# Mutations in a minibinder against a DUF4406 domain-containing protein

The target is a DUF4406 domain-containing protein from Candidatus Thorarchaeota.

Target sequence: MKSMKIYVAGPYSGSTLEEIQENVRRAMEAGLKIWKKGHFPYIPHLTHWPDMLARELEIEMDWEDYMNWHAPWVDHCDALFLLAESKGALLEYNRVKKDGKLVFHTLEEIPSVERALTWAQDCISDDI

Starting binder sequence: MTREEILEMFAFQVHSHEAHAGSGADPSPRLLARARLMKAMSEEYLTRRYGFTREELRAALRR

Computed backbone of the complex, before any changes:
């Protein structure tokens, strides 16, 4: 099996900054494990700092704006890992499933593979 | 969130998303540009809010 682009879907929102950042930590941990298995995760929670910048600059971003930002990443993925349920994560999960792509509910379901080359690696090779 | 956790999160954001956009037989220059925009926005926020220097952020990416 070849390396997959895996979208990590899970809750982000919380009533406190600490709750939001805990959701981000959970998603990052899953992404790191997927990366170690030889795949390429997209972790929408890692838009956290862009989200905070928008708030600092008083640029309004709502739930739909972020769903629209993430949609091309969902369409680009080969598979989705459902970390935990949320309204947004289930919409993304259902879209991926409806497209006939792989969906994973546990990290154990995701096979370990040898990592494929990235576009950057294909363009530049200058070291031993 | 500690200073080290922030740097680790930033570095992983940049590396994982750029690799996701550029991996496999069907790389996406459009999504790579989005990943790089997110990188620039993250750098701006971390500099403004937490006082990270450009050199500290670059060093985190080299890890």

All structures and outcomes here are computed predictions, and none has been measured in a laboratory.

## M38Q

With M38Q, the design ranks better than the start. In the binder's second helix, M38 lies against target T47, P50, W69 and W73. Glutamine touches less of this surface, but it stays beside T47 and hydrogen-bonds to target Y42, which suggests that the site suits a polar tip. Binder S16 also gains a hydrogen bond to the backbone of target P41. This variant becomes the parent sequence.

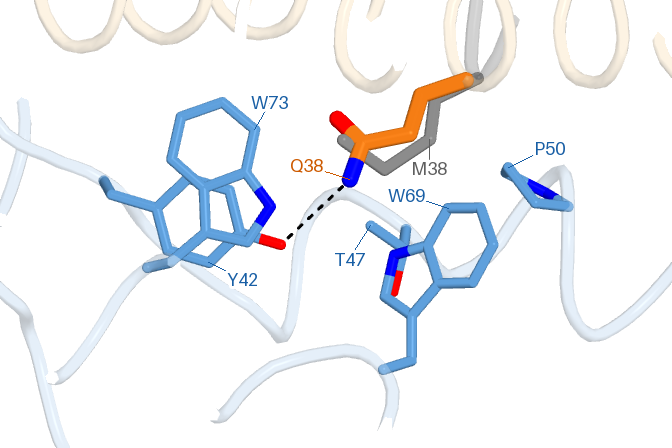
M38Q among target Y42, T47, P50, W69 and W73, with the old side chain gray, the new one orange and target residues blue. These views use one predicted model apiece and draw its polar contacts as dashes; the text counts only contacts that most of the models share.

## Q13H + S16E

Computed binding goes down sharply with Q13H + S16E, and no reliable complex emerges. In the parent's first helix, Q13 rests on target L46, while S16 touches target W35 and bonds to the P41 backbone. A larger, charged glutamate may not fit the serine's niche, though the histidine could also be responsible.

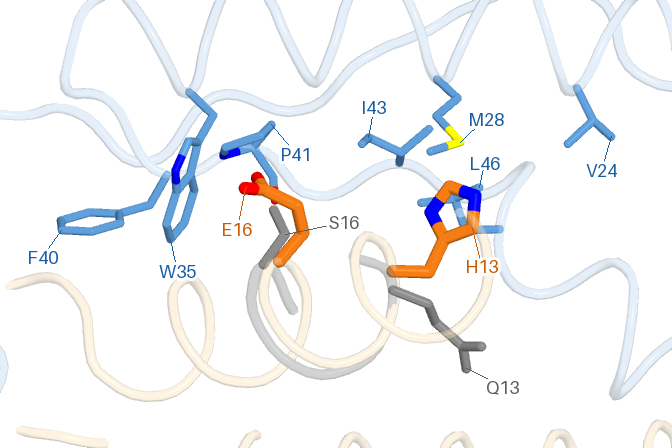
Q13H + S16E overlaid on the parent's pose, near target W35, P41, I43 and L46.

## E8K + Y45F

The ranking holds about level with E8K + Y45F, so the parent is kept. Binder position 8 only grazes target M28, whichever charge it carries. In the second helix, F45 meets target W49, M52 and L53 just as tyrosine does, so the hydroxyl appears dispensable.

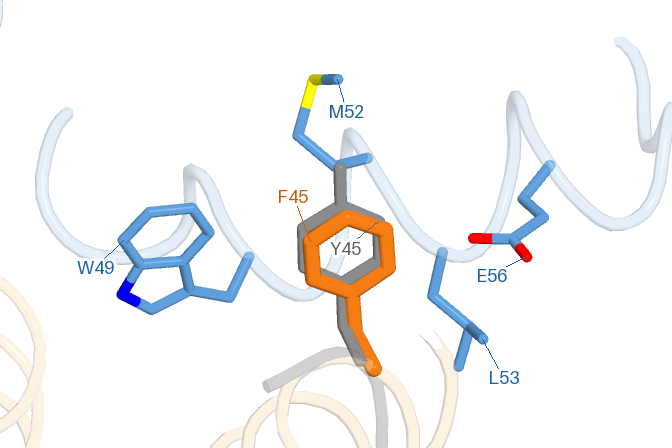
Y45F beside target W49, M52, L53 and E56.

## Q13I

Q13I makes the design far less likely to bind, by the model, which cannot place it with confidence. Binder Q13 touches target L46, seemingly a natural partner for isoleucine, so the contacts do not explain the loss. Branching close to the backbone may fit poorly here or weaken the helix.

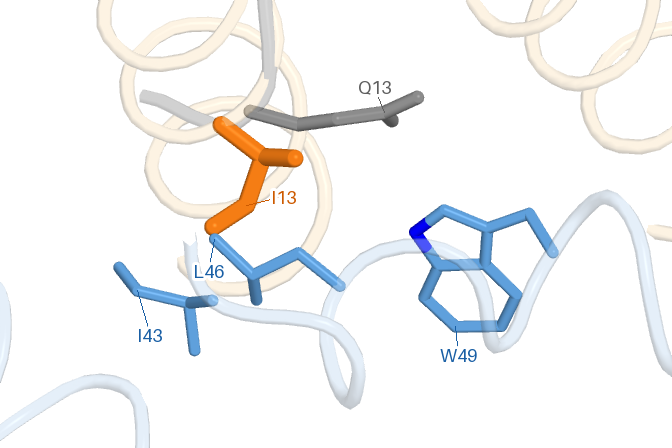
Q13I overlaid on the parent's pose, near target I43, L46 and W49.

## Y45D + Y50F

The Y45D + Y50F variant ranks far worse and has no dependable docking position. In the parent, both tyrosines touch target W49, and Y45 also covers target M52 and L53. A short, charged aspartate is a poor match for that nonpolar patch and is the likelier cause, although Y50F is not tested alone.

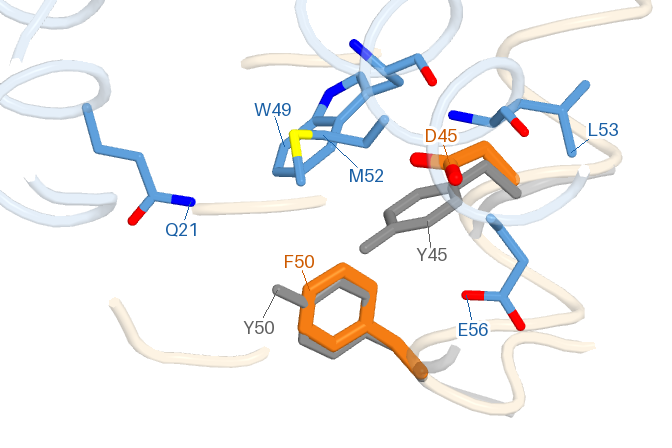
Y45D + Y50F overlaid on the parent's pose, near target Q21, W49, M52, L53 and E56.

## H20F

Computed binding goes up with H20F. Late in the binder's first helix, H20 occupies a pocket lined by target K5, F40, P41, Y42, W73 and C77. Phenylalanine keeps these neighbors and reaches target I6 and H76, and its nonpolar ring plausibly suits the aromatic walls better. The binder's loop also engages H76, through S28 and a backbone hydrogen bond from D26. The parent sequence now carries H20F + M38Q.

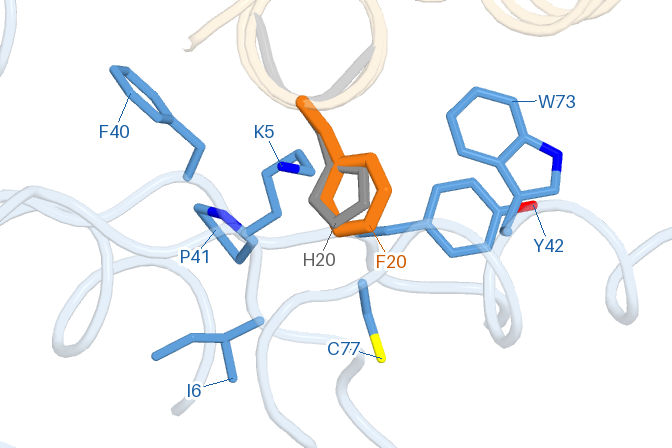
H20F among target K5, I6, F40, P41, Y42, W73 and C77.

## L37E

With L37E the design ranks far worse, and its placement becomes uncertain. Binder L37, in the second helix, leans on the indole ring of target W69. Glutamate would put a charge against that ring, probably paying to shed water while losing a hydrophobic contact.

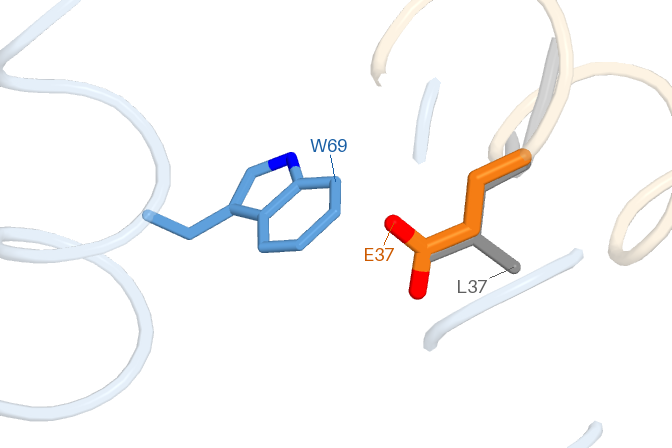
L37E overlaid on the parent's pose, beside target W69.

## R34Q

R34Q leaves computed binding essentially unchanged and is not carried forward here. Binder R34, in the second helix, lies along target W69 and W73 and hydrogen-bonds to the W69 backbone. Glutamine touches and bonds to W73 instead, while binder S16 loses its bond to target P41. The positive charge seems unnecessary.

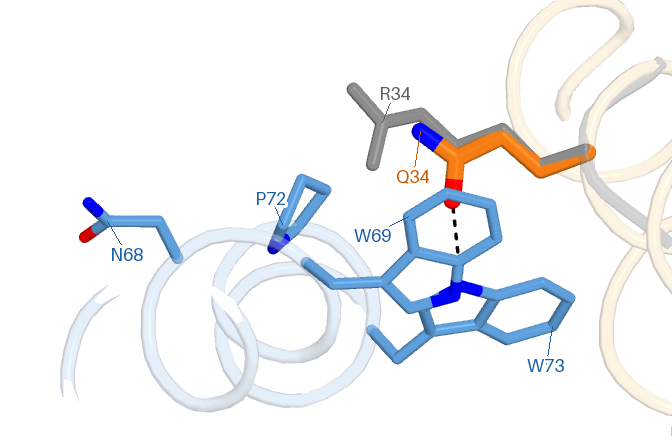
R34Q near target N68, W69, P72 and W73.

## R34F + Y45I

By the model, R34F + Y45I is about as likely to bind as the parent, which stays in place. Binder F34 gives up the hydrogen bond but still meets target W69 and W73. Binder I45 covers target W49, M52 and L53 and extends to E56. Nearby contacts shift, with binder M41 reaching W69 as L37 leaves it. Position 45 evidently can do without an aromatic ring, at least in this pairing.

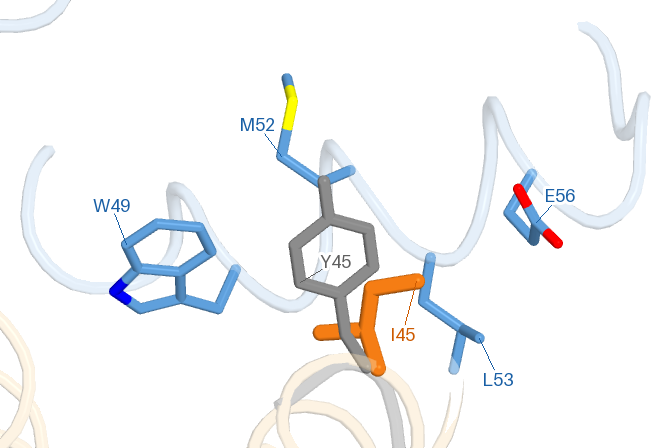
Y45I beside target W49, M52, L53 and E56.

## A25P

The ranking hardly moves with A25P, and the mutation is set aside. Neither alanine nor proline at this position in the binder's loop makes lasting contact with the target. Any stiffening from proline brings no apparent benefit.

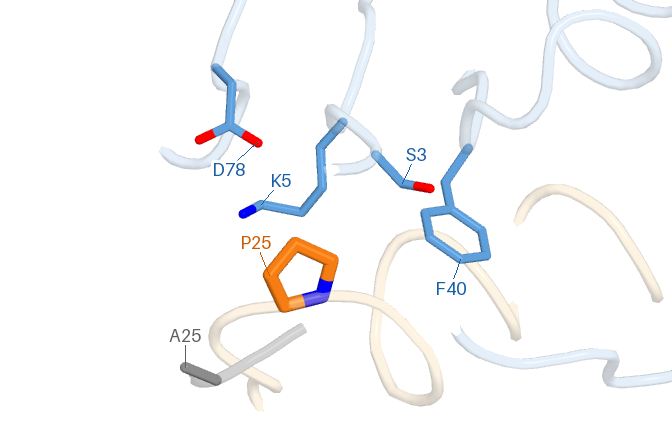
A25P with target S3, K5, F40 and D78.

## A35R + Q38F

Computed binding falls a long way with A35R + Q38F. Binder A35 sits against target W73, whereas the much longer arginine only brushes it. Binder F38 spreads over target L46, T47, P50 and W69 but cannot hydrogen-bond to Y42. Crowding or the loss of polar pairing could be to blame, and the two mutations cannot be separated.

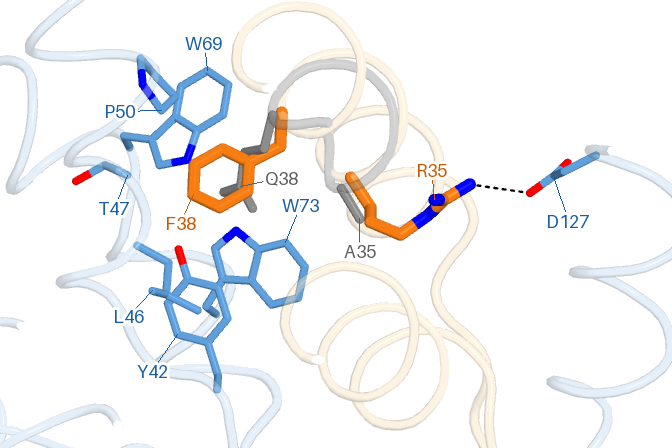
A35R + Q38F near target Y42, L46, T47, P50, W69 and W73.

## F20K + S23R

F20K + S23R ranks far worse, leaving the model without a credible arrangement of the two chains. Lysine replaces the ring that fills the aromatic pocket and would bring a positive charge near target K5. Arginine adds bulk and further charge where binder S23, in the loop, touches target F40. Losing the ring is the more obvious cost, but either mutation could contribute.

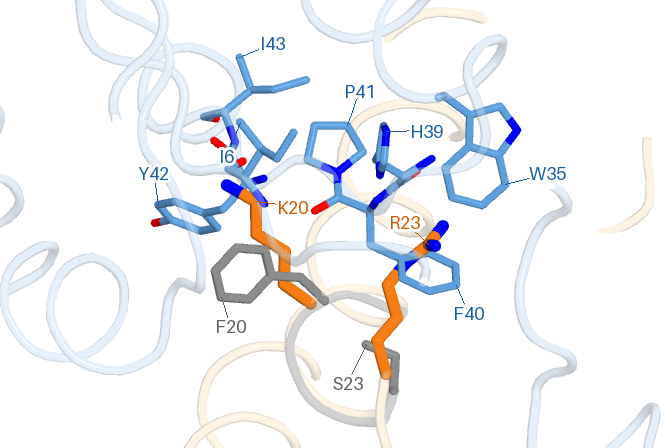
F20K + S23R overlaid on the parent's pose, near target I6, W35, F40, P41 and Y42.

## S42N + R49I

The model finds S42N + R49I less likely to bind. In the second helix, N42 keeps serine's contact with target W49 and adds P50, while I49 reaches target E56, where arginine has no steady partner. However, binder Q38 loses its bond to target Y42, and binder M1 and F12 slip from target W49 and L46, respectively. The new contacts may come at the expense of the wider fit.

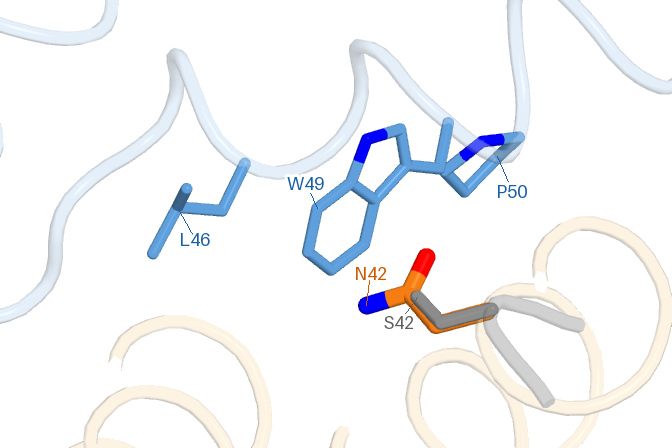
S42N beside target L46, W49 and P50.

## A19G

Computed binding stays about the same with A19G, and the parent is retained. Binder A19, in the first helix, touches target W35 and F40, whereas glycine only skims F40 and T118. The bond from binder S16 to target P41 also disappears. Neither the methyl group nor that bond appears essential.

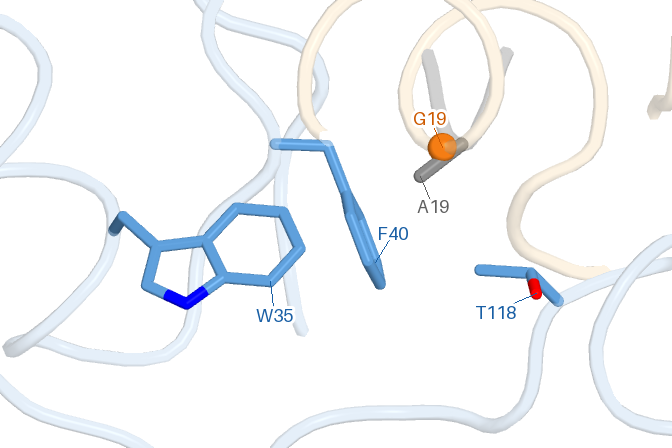
A19G near target W35, F40 and T118.

## S28T + Q38I

S28T + Q38I ranks much worse. Binder T28, in the loop, touches target H76 as serine does. Binder I38 remains against target T47 and W69 but has no polar group for Y42, and in the first helix F12 and A19 lose contact with target W35. Although S28T may contribute, this result and the F38 variant both hint that position 38 prefers glutamine to a hydrophobic residue.

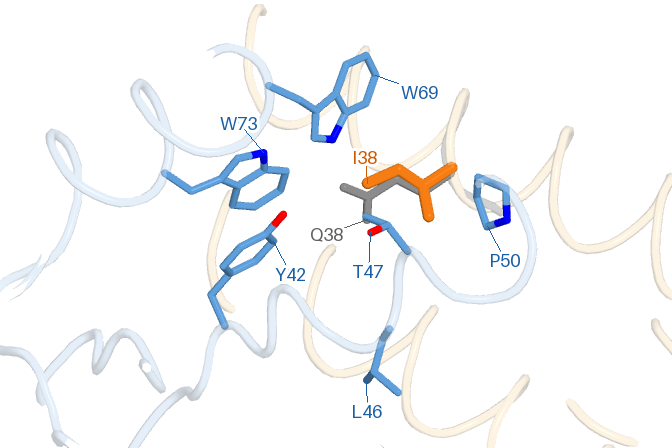
Q38I among target Y42, L46, T47, P50, W69 and W73.

## M9P + L31K

With M9P + L31K, the design is far less likely to bind, by the model, and no trustworthy complex forms. Binder M9 nestles among target V24, M28, L46 and W49, and proline would both shorten its reach and disturb the first helix. In the second helix, L31 covers target P72, W73 and H76, where lysine would introduce a charge. Either change could be enough.

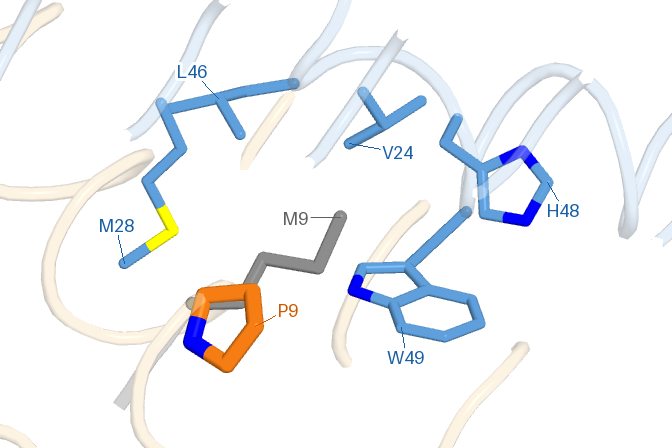
M9P overlaid on the parent's pose, near target V24, M28, L46, H48 and W49.

## F12I + F20V

Computed binding goes down with F12I + F20V. In the first helix, I12 keeps target M28, L32 and W35 but no longer reaches G31, I43 or L46. Binder V20 retains target K5, F40 and W73 and gains a backbone hydrogen bond to H76, yet loses I6, P41, Y42 and C77. Both replacements are hydrophobic, so the likely shortfall is in size and shape, at one site or both.

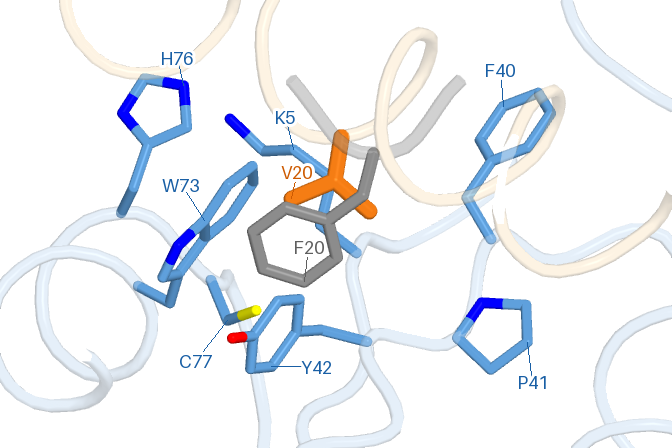
F20V among target K5, F40, P41, Y42, W73, H76 and C77.

## R34Q + S42T

The R34Q + S42T variant ranks better and becomes the parent sequence. Binder Q34 preserves arginine's contacts with target W69 and W73, including the bond to the W69 backbone. Binder T42 stays against target W49, where its extra methyl group may improve the fit. Binder Q38 leaves target Y42 and T47 and now hydrogen-bonds to target W69 and the L46 backbone. Since R34Q alone is neutral on the same parent, the gain probably comes from S42T or from the combination.

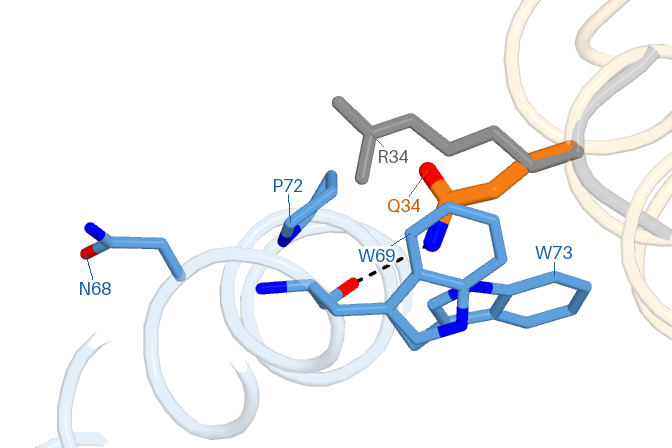
R34Q beside target N68, W69, P72 and W73.

## What the target wants from a binder

The best design carries H20F + R34Q + M38Q + S42T. It ranks far better than the start, and its interface is predicted with confidence.

Final binder sequence: MTREEILEMFAFQVHSHEAFAGSGADPSPRLLAQARLQKAMTEEYLTRRYGFTREELRAALRR

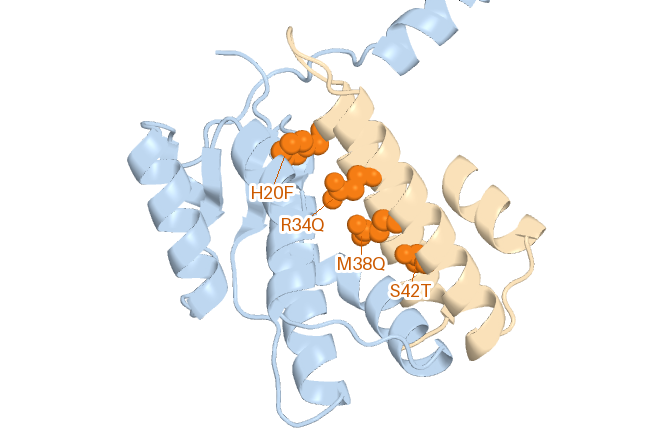
The whole final complex, with the target pale blue, the binder pale orange and side chains that differ from the start as orange spheres.

The predictions favor two helices that cover the target's aromatic surface with well-fitted nonpolar side chains. The clearest preference on the first helix is phenylalanine at binder position 20, in the pocket formed by target F40, Y42 and W73. Binder F12 beside target W35 and M9 beside target M28 and W49 also look worth keeping, although they are changed only in paired mutations. On the second helix, the model favors leucine at 37 against target W69 and a hydrophobic side chain at 45, aromatic or aliphatic, over target W49, M52 and L53. Binder L31 and the small A35 remain against target W73.

Polar residues have their own places. Glutamine is favored at binder position 38, where it can hydrogen-bond to more than one partner, and at 13, for less evident reasons. Threonine at 42 ranks well together with glutamine at 34. Binder S16 and H17 bond to the target backbone at P41 and I43, while binder E5 forms a salt bridge with target R25. Binder positions 8, 19, 25 and 34 tolerate the changes tried.

The predictions argue against charges on the nonpolar patches, most directly at binder position 37, and against isoleucine at 13. With less certainty, they also disfavor proline within the first helix, large residues at 16 and 35, smaller ones at 12 and 20, and hydrophobic replacements for the glutamine at 38.